Target: ATP-binding protein from *Bifidobacterium bifidum*, possibly one domain of it: MRRLCDALREELAGKGFHGGFALHDNGLMEDIDPDHMTLLGELLNEIAHNIIRHCPAGCEFDCSVMLHDDVAEVTQYNSVTHPADKSETAVSTRMGLGLCRDRLLHIGGMLRTEVEDGTWMLYARVPLTHQT

Starting binder, a nanobody numbered sequentially from its first residue: EVQLVESGGGLVQPGGSLRLSCAASGRTSGIIMYGWFRQAPGKGRELVASIVVRMGIPYYPDSVEGRFTISRDNAKRMVYLQMNSLRAEDTAVYYCAALAIVRFGGNTLYWGQGTQVTVSS

Predicted complex (target, then binder):
Amino acid sequence: MRRLCDALREELAGKGFHGGFALHDNGLMEDIDPDHMTLLGELLNEIAHNIIRHCPAGCEFDCSVMLHDDVAEVTQYNSVTHPADKSETAVSTRMGLGLCRDRLLHIGGMLRTEVEDGTWMLYARVPLTHQT
Amino acid sequence: EVQLVESGGGLVQPGGSLRLSCAASGRTSGIIMYGWFRQAPGKGRELVASIVVRMGIPYYPDSVEGRFTISRDNAKRMVYLQMNSLRAEDTAVYYCAALAIVRFGGNTLYWGQGTQVTVSS
């Protein structure tokens, strides 16, 4: 997970996007489900690619991943590209993140998104163990 | 740069209630999430509640779901943990935590000093 966050931060920086993309590991249980960890990685990839596709170069962004026990909590913020571009941006973002939201819901997780005052905001909760 | 001070711990009987408070001061504008963690003797710290600052979304693990409630008073820069139906297993030192964005693209998790909660007959 840490190598993925570092790689995504480097990719974003190399394309001219500046901000935080950080992992905060507070200890995980030993019974982590690799399929749930893969879903977390796919969510982080989708977040980073949405920044590249939809923010102007040099936009400010933040993405934080907090790992604790059997859960990952993801928060993400960025400036939206332009208020007038919301229809195409919203459709593209909705399709990619919509699939992530459905998969998260299936495993007991959550994905919420909101645009307020020219800021995109995302929160996700990713269970990392199999829920019985 | 962020300081967190907990209060409200104490001794309580099983089935009782207790409200913890956390006062945040310093550079609080960068905080994106608050949490309450607890640590029982001989165990690691575990999260018992978190709240996303801008979206107000709470999270609770199954062990406390329905018994604990996290809330904020943004004007007072206060975070609260209401603990109901307390059990002996809830005995721990409780820590307030804040996840903050720092300059140069990093994140930092700040901790309070902790407050003891003891649930016993």

The structures and binding outcomes described here all come from computer models, and none should be taken as a laboratory result.

## Trial 1: F104G

When F104G was introduced into the starting design, binding to the target was predicted to be much improved. The replacement was carried forward, making this design the incumbent.

Position 104 sits in CDR3 of the binder. Phe104 made no steady contact with the target, and neither did Gly104, so the contacts do not explain the size of the gain. One inference is that a large, greasy ring with no partner was a burden on the loop, and that glycine removed it. The lesson is that a side chain can matter without touching the target.

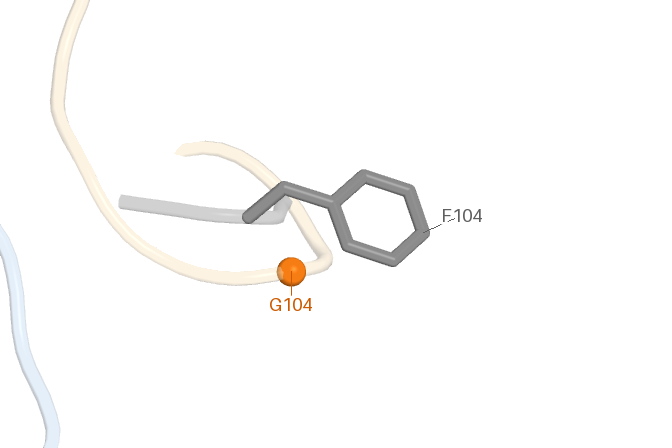
Close-up of F104G, with the old side chain in gray and the new residue in orange; no target residue is close enough to be drawn. Each close-up shows one of several predicted models, with close polar atoms joined by dashes; the text follows the consensus of the predictions, so the two can differ.

## Trial 2: G106Y

The predicted verdict on G106Y was much reduced binding, and the incumbent stayed as it was.

This position lies two residues further along CDR3. Gly106 had only light contact with Gly19, Gly20 and Asp62 of the target. Tyr106 made no steady contact at all, and the neighboring binder residue Asn107 lost its hydrogen bond to the target's His24. Tyrosine brings much more bulk than glycine, and here, beside Met33 in CDR1, that bulk may have disturbed the loop without earning a contact in return.

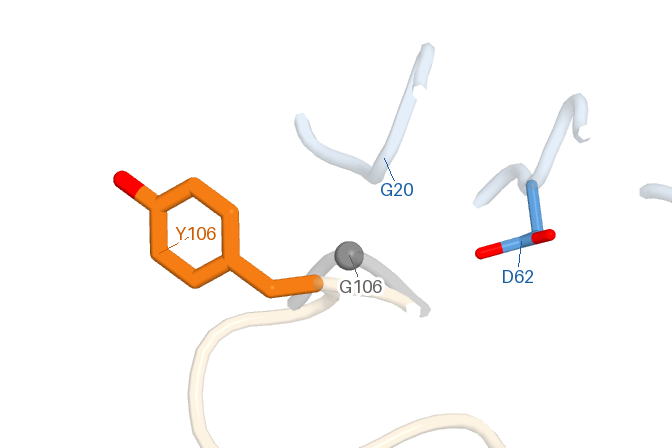
Close-up of G106Y, with the target's Gly20 and Asp62 drawn.

## Trial 3: R54P/I57L

When R54P/I57L was introduced, the modelled complex with the target was weaker. Neither replacement was kept.

Both positions are in CDR2. Arg54 had packed against the target's Thr119 and Met121, whereas Pro54 reached only Met121. Ile57 had packed against Met110, Arg112 and Tyr123, and Leu57 kept the last two but lost Met110. The likely reason is reduced coverage of the target, since proline is much shorter than arginine and also lacks its charge. Because the two replacements came together, the loss cannot be assigned to either one.

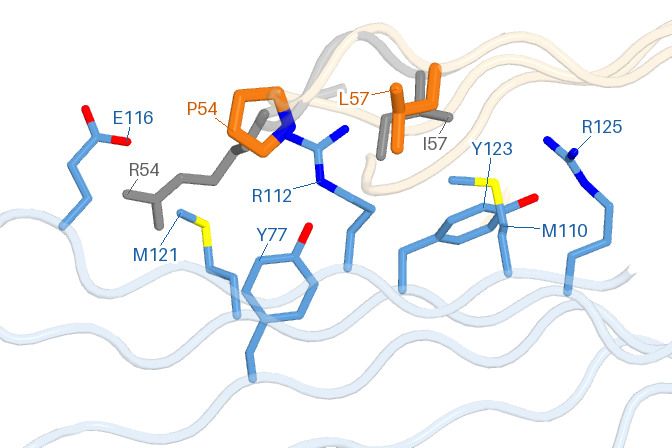
Close-up of R54P/I57L, with the target's Tyr77, Met110, Arg112, Glu116, Met121, Tyr123 and Arg125 drawn.

## Trial 4: M33Q/G106Y

For the M33Q/G106Y variant, binding to the target probably improved, according to the prediction. Both replacements were carried forward, giving a new incumbent.

Met33, in CDR1, had packed against the target's Glu73 and Tyr123. Gln33 instead formed a hydrogen bond to Glu73, a reasonable exchange, since a polar side chain should suit an acidic neighbor better than methionine does. The binder's framework residue Leu47 also gained a hydrogen bond from its backbone to the target's Asp69. Tyr106 again had no steady contact.

G106Y alone had been predicted to be harmful, so its effect evidently depended on what accompanied it. M33Q was not tried alone, and its own share remains unknown.

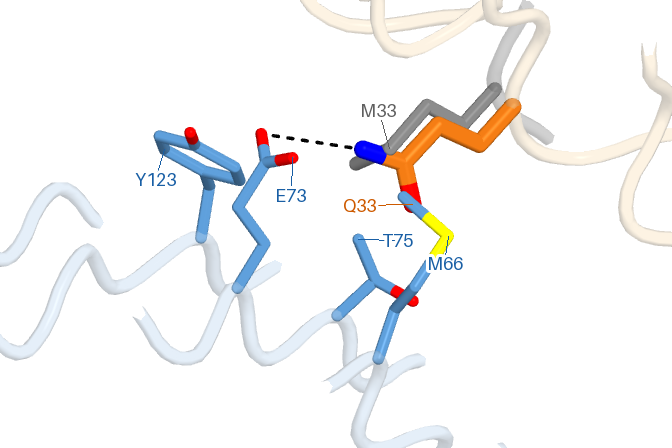
Close-up of M33Q, with the target's Met66, Glu73, Thr75 and Tyr123 drawn.

## Trial 5: I57L/L99F

When I57L/L99F was introduced into the incumbent, binding to the target was predicted to be much weakened. The incumbent did not change.

In CDR2, Ile57 had packed against the target's Arg112 and Tyr123, and Leu57 kept only Tyr123. In CDR3, Leu99 had packed against His24, and the larger Phe99 touched both His24 and Ser64. Elsewhere, the binder's Met55 no longer packed against Thr113, and Asn107 lost its hydrogen bond to Asp62. Phenylalanine's extra size may have gained one neighbor while displacing others. Still, the pair was tested together, and the fault could lie with either member or both.

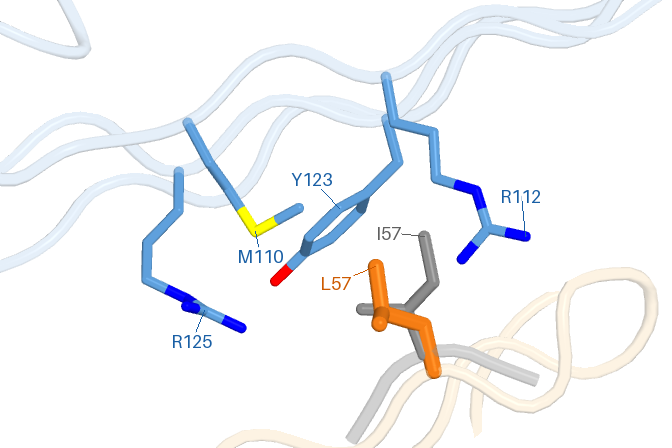
Close-up of I57L, with the target's Met110, Arg112, Tyr123 and Arg125 drawn.

## Trial 6: I32L

The predicted verdict on I32L was essentially unchanged binding, so the incumbent was retained.

Ile32, in CDR1, packed against the target's Tyr77, and Leu32 did the same. The two side chains are equally large and equally greasy, which probably explains why the exchange cost so little. The backbone hydrogen bond from the binder's Leu47 to Asp69 disappeared, yet the prediction hardly moved. That single bond was therefore unlikely to be decisive.

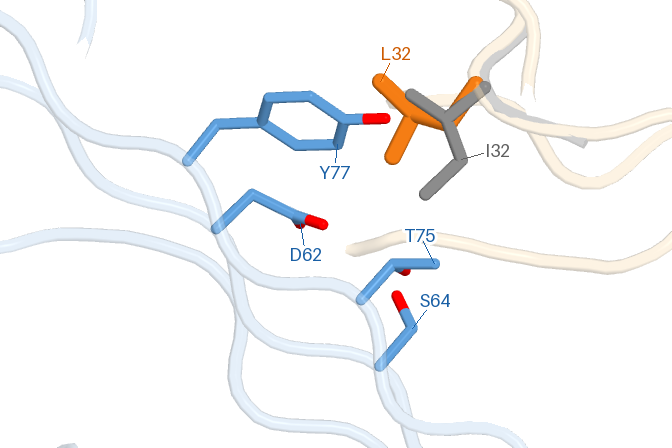
Close-up of I32L, with the target's Asp62, Ser64, Thr75 and Tyr77 drawn.

## Trial 7: I32S/R54Q

When I32S/R54Q was introduced, the modelled complex with the target was far weaker, and both replacements were dropped.

In the incumbent, Ile32 packed against the target's Tyr77. Arg54 packed against Tyr77, Thr119 and Met121 and formed a hydrogen bond to Thr119. For the variant, the model gave no trustworthy placement of the binder, so its new contacts cannot be read. A plausible inference is that the binder lost too much at once: serine is small and polar where isoleucine was greasy, and glutamine is shorter than arginine and uncharged. The trial does not show which loss mattered more.

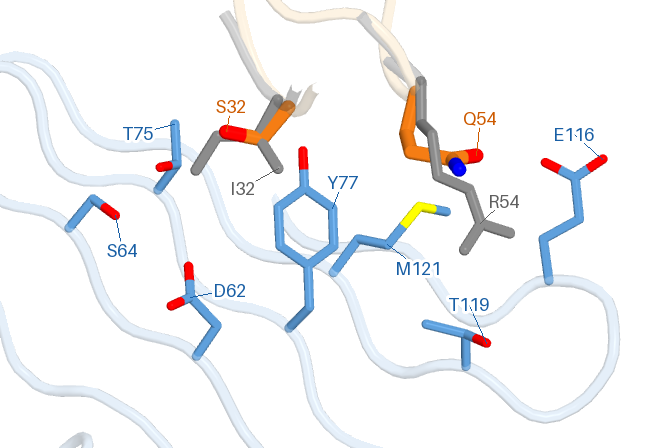
Close-up of I32S/R54Q, with the target's Asp62, Ser64, Thr75, Tyr77, Glu116, Thr119 and Met121 drawn.

## Trial 8: I57W/Y59W

For the I57W/Y59W variant, binding to the target probably deteriorated, and the predicted drop was large. The incumbent stood.

Ile57 had packed against the target's Arg112 and Tyr123. Tyr59, also in CDR2, had packed against His68, Val71, Glu73 and Arg125. Once more the model could not place the variant reliably, so there are no new contacts to compare. Tryptophan is the largest side chain, and two of them so close together may simply have been too bulky for this surface. Whether one alone would have been tolerated was not tested.

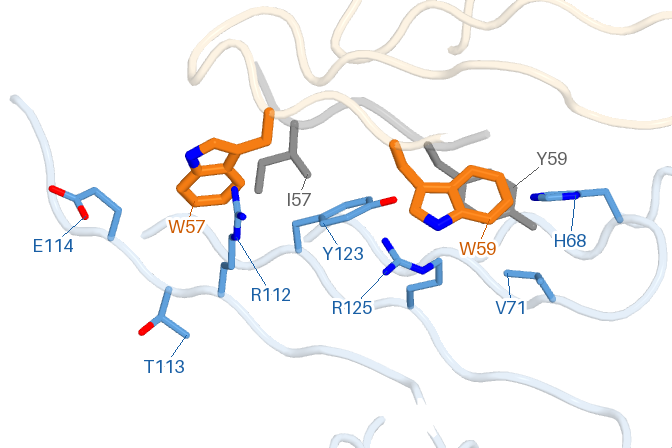
Close-up of I57W/Y59W, with the target's His68, Val71, Arg112, Thr113, Glu114, Tyr123 and Arg125 drawn.

## Trial 9: P58E/N107T

When P58E/N107T was introduced into the incumbent, binding to the target was predicted to be improved. Both replacements were carried forward, and the design became the new incumbent.

At position 58 in CDR2, the binder's backbone formed a hydrogen bond to the target's Arg125 both before and after. In CDR3, Asn107 had packed against Ala22 and His24 and formed side-chain hydrogen bonds to Asp62 and Ser64. Thr107 gave up the packing and the bond to Asp62, kept the one to Ser64, and added one to His24. The backbone bond from position 107 to His24 survived.

Other binder residues also shifted. Arg54 formed a salt bridge with Glu116 while losing its packing on Tyr77, Gly104 paired backbone to backbone with Gly20, and Tyr106 formed a hydrogen bond to Arg9. The new pairing of opposite charges at Glu116 may have helped, but the credit cannot be divided between the two replacements.

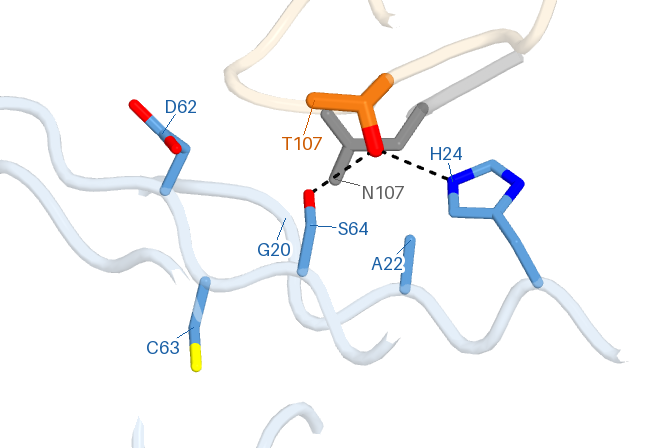
Close-up of N107T, with the target's Gly20, Ala22, His24, Asp62, Cys63 and Ser64 drawn.

## Trial 10: Y59V

The predicted verdict on Y59V was reduced binding, and the incumbent was kept.

Tyr59 had packed against the target's His68, Val71, Glu73 and Arg125. Val59 packed only against Tyr123. Around it, the binder's Ser50 lost its hydrogen bond to Glu73, Glu58 lost its backbone bond to Arg125, and Phe37 moved its packing from Asn26 to His68. Here a single replacement isolates the effect. Valine is smaller and has no ring, so it probably could not cover the patch that tyrosine had covered.

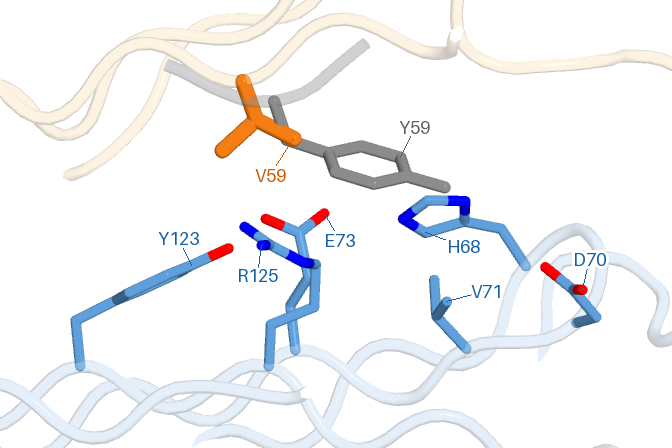
Close-up of Y59V, with the target's His68, Asp70, Val71, Glu73, Tyr123 and Arg125 drawn.

## Trial 11: Y106N

When Y106N was introduced, the modelled complex with the target was essentially no different. The incumbent remained in place.

Tyr106 had packed against the target's Arg9 and Gly20 and formed a hydrogen bond to Arg9. Asn106 made only glancing contact with Arg9, Gly20, Phe21, Ala22 and Asp62, and the backbone pairing between the binder's Gly104 and Gly20 was lost. So much changed for so little predicted effect that these contacts were probably peripheral.

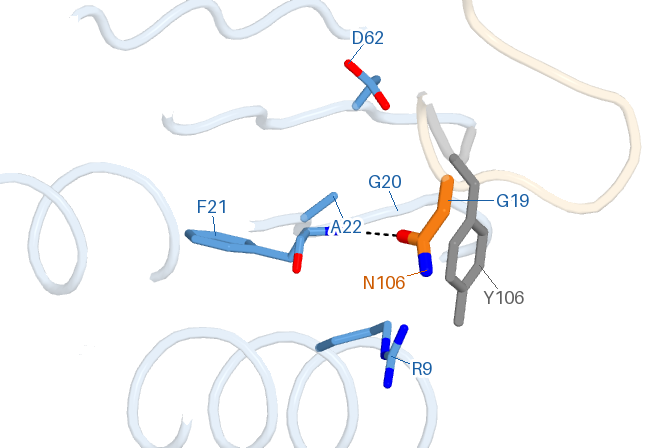
Close-up of Y106N, with the target's Arg9, Gly19, Gly20, Phe21, Ala22 and Asp62 drawn.

## Trial 12: I32Y

For the I32Y variant, binding to the target probably deteriorated, by a large predicted margin. The incumbent was unchanged.

On paper, Tyr32 looked attractive: it still packed against the target's Tyr77 and added a hydrogen bond to Asp62. Meanwhile, the binder's Tyr106 lost its contacts with Arg9, and the backbone pairing with Gly20 passed from Gly104 to Gly105. Trial 11 had disrupted the same region at little predicted cost, so these losses do not explain the result. Tyrosine's greater size may have strained the fit at position 32, but the contacts do not settle the matter.

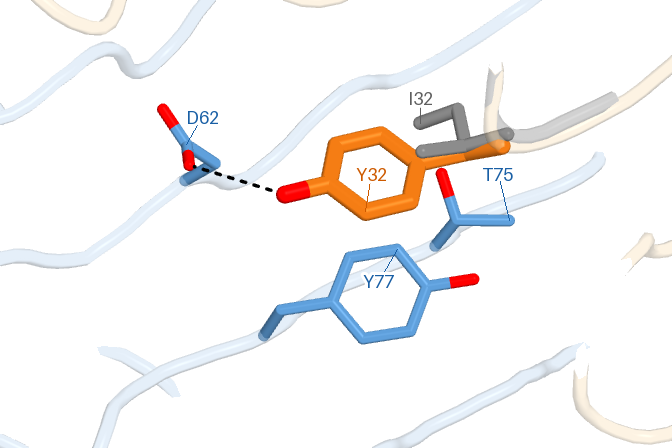
Close-up of I32Y, with the target's Asp62, Thr75 and Tyr77 drawn.

## Trial 13: R54K/G104T

When R54K/G104T was introduced into the incumbent, binding to the target was predicted to be left essentially unchanged. Neither replacement was adopted.

Arg54 had formed a salt bridge with the target's Glu116, a hydrogen bond to that residue's backbone, and packing on Thr119 and Met121. Lys54 kept only the packing on Met121. Thr104 packed against Glu60 and formed a hydrogen bond to it, replacing Gly104's backbone pairing with Gly20. Lysine preserved the positive charge near an acidic residue, which may have softened the loss, though a gain at one position could also have hidden a cost at the other.

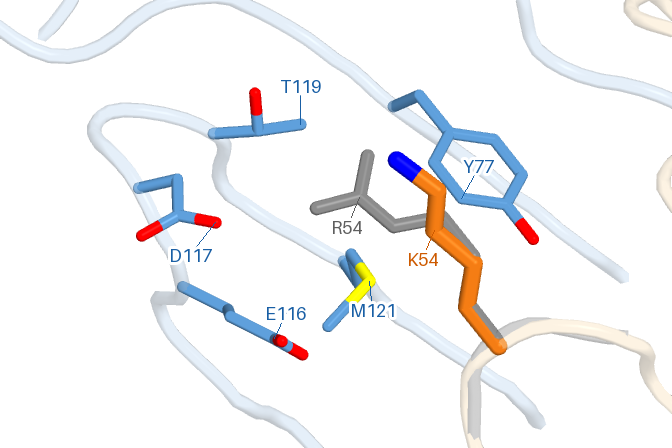
Close-up of R54K, with the target's Tyr77, Glu116, Asp117, Thr119 and Met121 drawn.

## Trial 14: Y59N/I101E

The predicted verdict on Y59N/I101E was much reduced binding, and the incumbent was retained.

Asn59 exchanged Tyr59's broad packing on the target's His68, Val71, Glu73 and Arg125 for one hydrogen bond to Arg125. In CDR3, Ile101 had packed against Asp62, while Glu101 placed a second negative charge near it. Repulsion between like charges is a likely contributor, alongside the loss of tyrosine's ring. Trial 10 had already linked losing Tyr59 to weaker predicted binding, but I101E was not isolated.

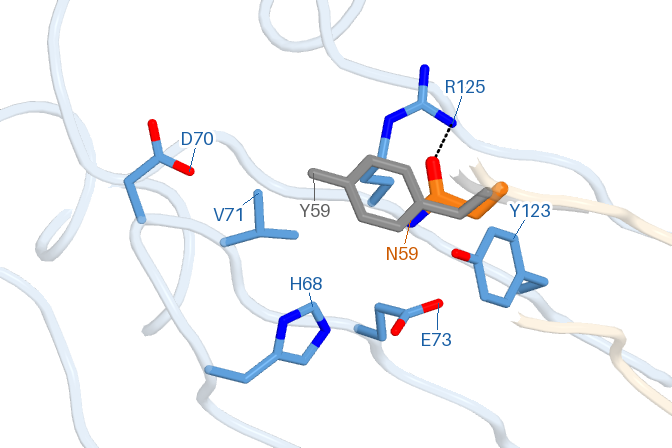
Close-up of Y59N, with the target's His68, Asp70, Val71, Glu73, Tyr123 and Arg125 drawn.

## Trial 15: G104S

When G104S was introduced, the modelled complex with the target was about as strong as before. The incumbent was kept.

Ser104 formed a side-chain hydrogen bond to the backbone of the target's His18 and packed against Glu60, but the backbone pairing with Gly20 was lost. The binder's Tyr106 also let go of Arg9 and Gly20. Serine is small and polar, so it probably fitted here without strain, its new contacts roughly balancing those lost.

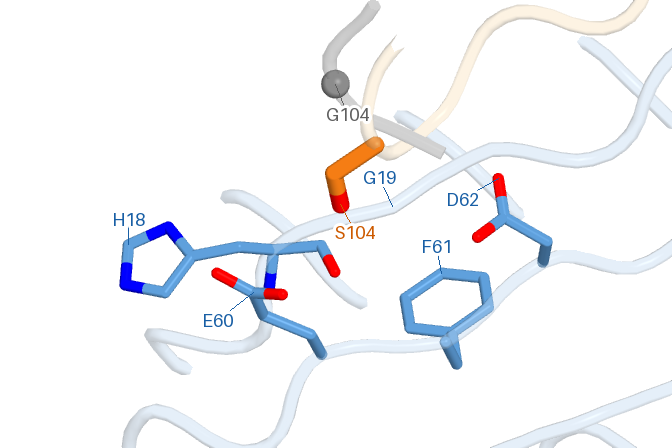
Close-up of G104S, with the target's His18, Gly19, Glu60, Phe61 and Asp62 drawn.

## Trial 16: G104N

For the G104N variant, binding to the target probably persisted unchanged, according to the prediction. The incumbent was not replaced.

Asn104 kept the backbone pairing with the target's Gly20, and its side chain added no contact. With the same bond in place and nothing new gained, a flat result was unsurprising.

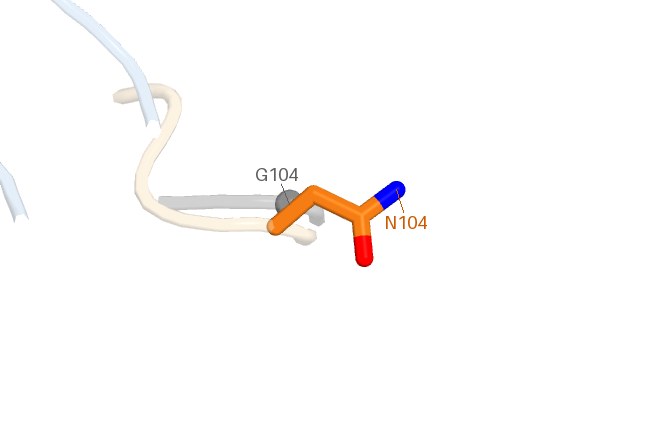
Close-up of G104N; no target residue is close enough to be drawn.

## The overall best

The best design was the incumbent from Trial 9, which carried M33Q, P58E, F104G, G106Y and N107T and was predicted to bind far better than the starting design: EVQLVESGGGLVQPGGSLRLSCAASGRTSGIIQYGWFRQAPGKGRELVASIVVRMGIEYYPDSVEGRFTISRDNAKRMVYLQMNSLRAEDTAVYYCAALAIVRGGYTTLYWGQGTQVTVSS

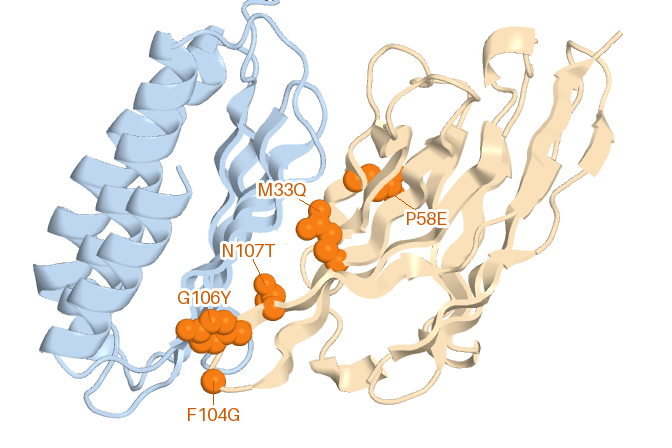
The whole final complex, with the target in pale blue, the binder in pale orange, and the side chains that differ from the start shown as orange spheres.

## What this target wants from a binder

The predictions favor a CDR2 that covers the target broadly. Position 59 has the clearest case: tyrosine spans His68, Val71, Glu73 and Arg125, and valine alone was predicted to be worse. Position 57 seems to suit isoleucine, packed near Arg112 and Tyr123, although leucine and tryptophan were tried there only in combinations. At position 54, a long, positively charged side chain suits the surroundings of Glu116. Lysine appeared tolerable, while proline and glutamine appeared only in weaker pairs.

In CDR1, position 32 favors a medium-sized, greasy side chain against Tyr77. Isoleucine and leucine were equivalent, and tyrosine was much worse despite an extra hydrogen bond. Glutamine at position 33 offers a polar partner for Glu73, with the caution that it was never tested alone.

In CDR3, position 104 favors glycine or a modest polar residue over phenylalanine. Position 106 depends on its context, and its contacts with Arg9 seem dispensable. Leucine at 99 and isoleucine at 101 are the safer choices, on evidence from paired replacements only.

What to avoid, then, is bulk without a partner, the loss of tyrosine at 59, and probably added negative charge beside Asp62. Counting contacts is not enough: some replacements gained hydrogen bonds and were still predicted to bind less well.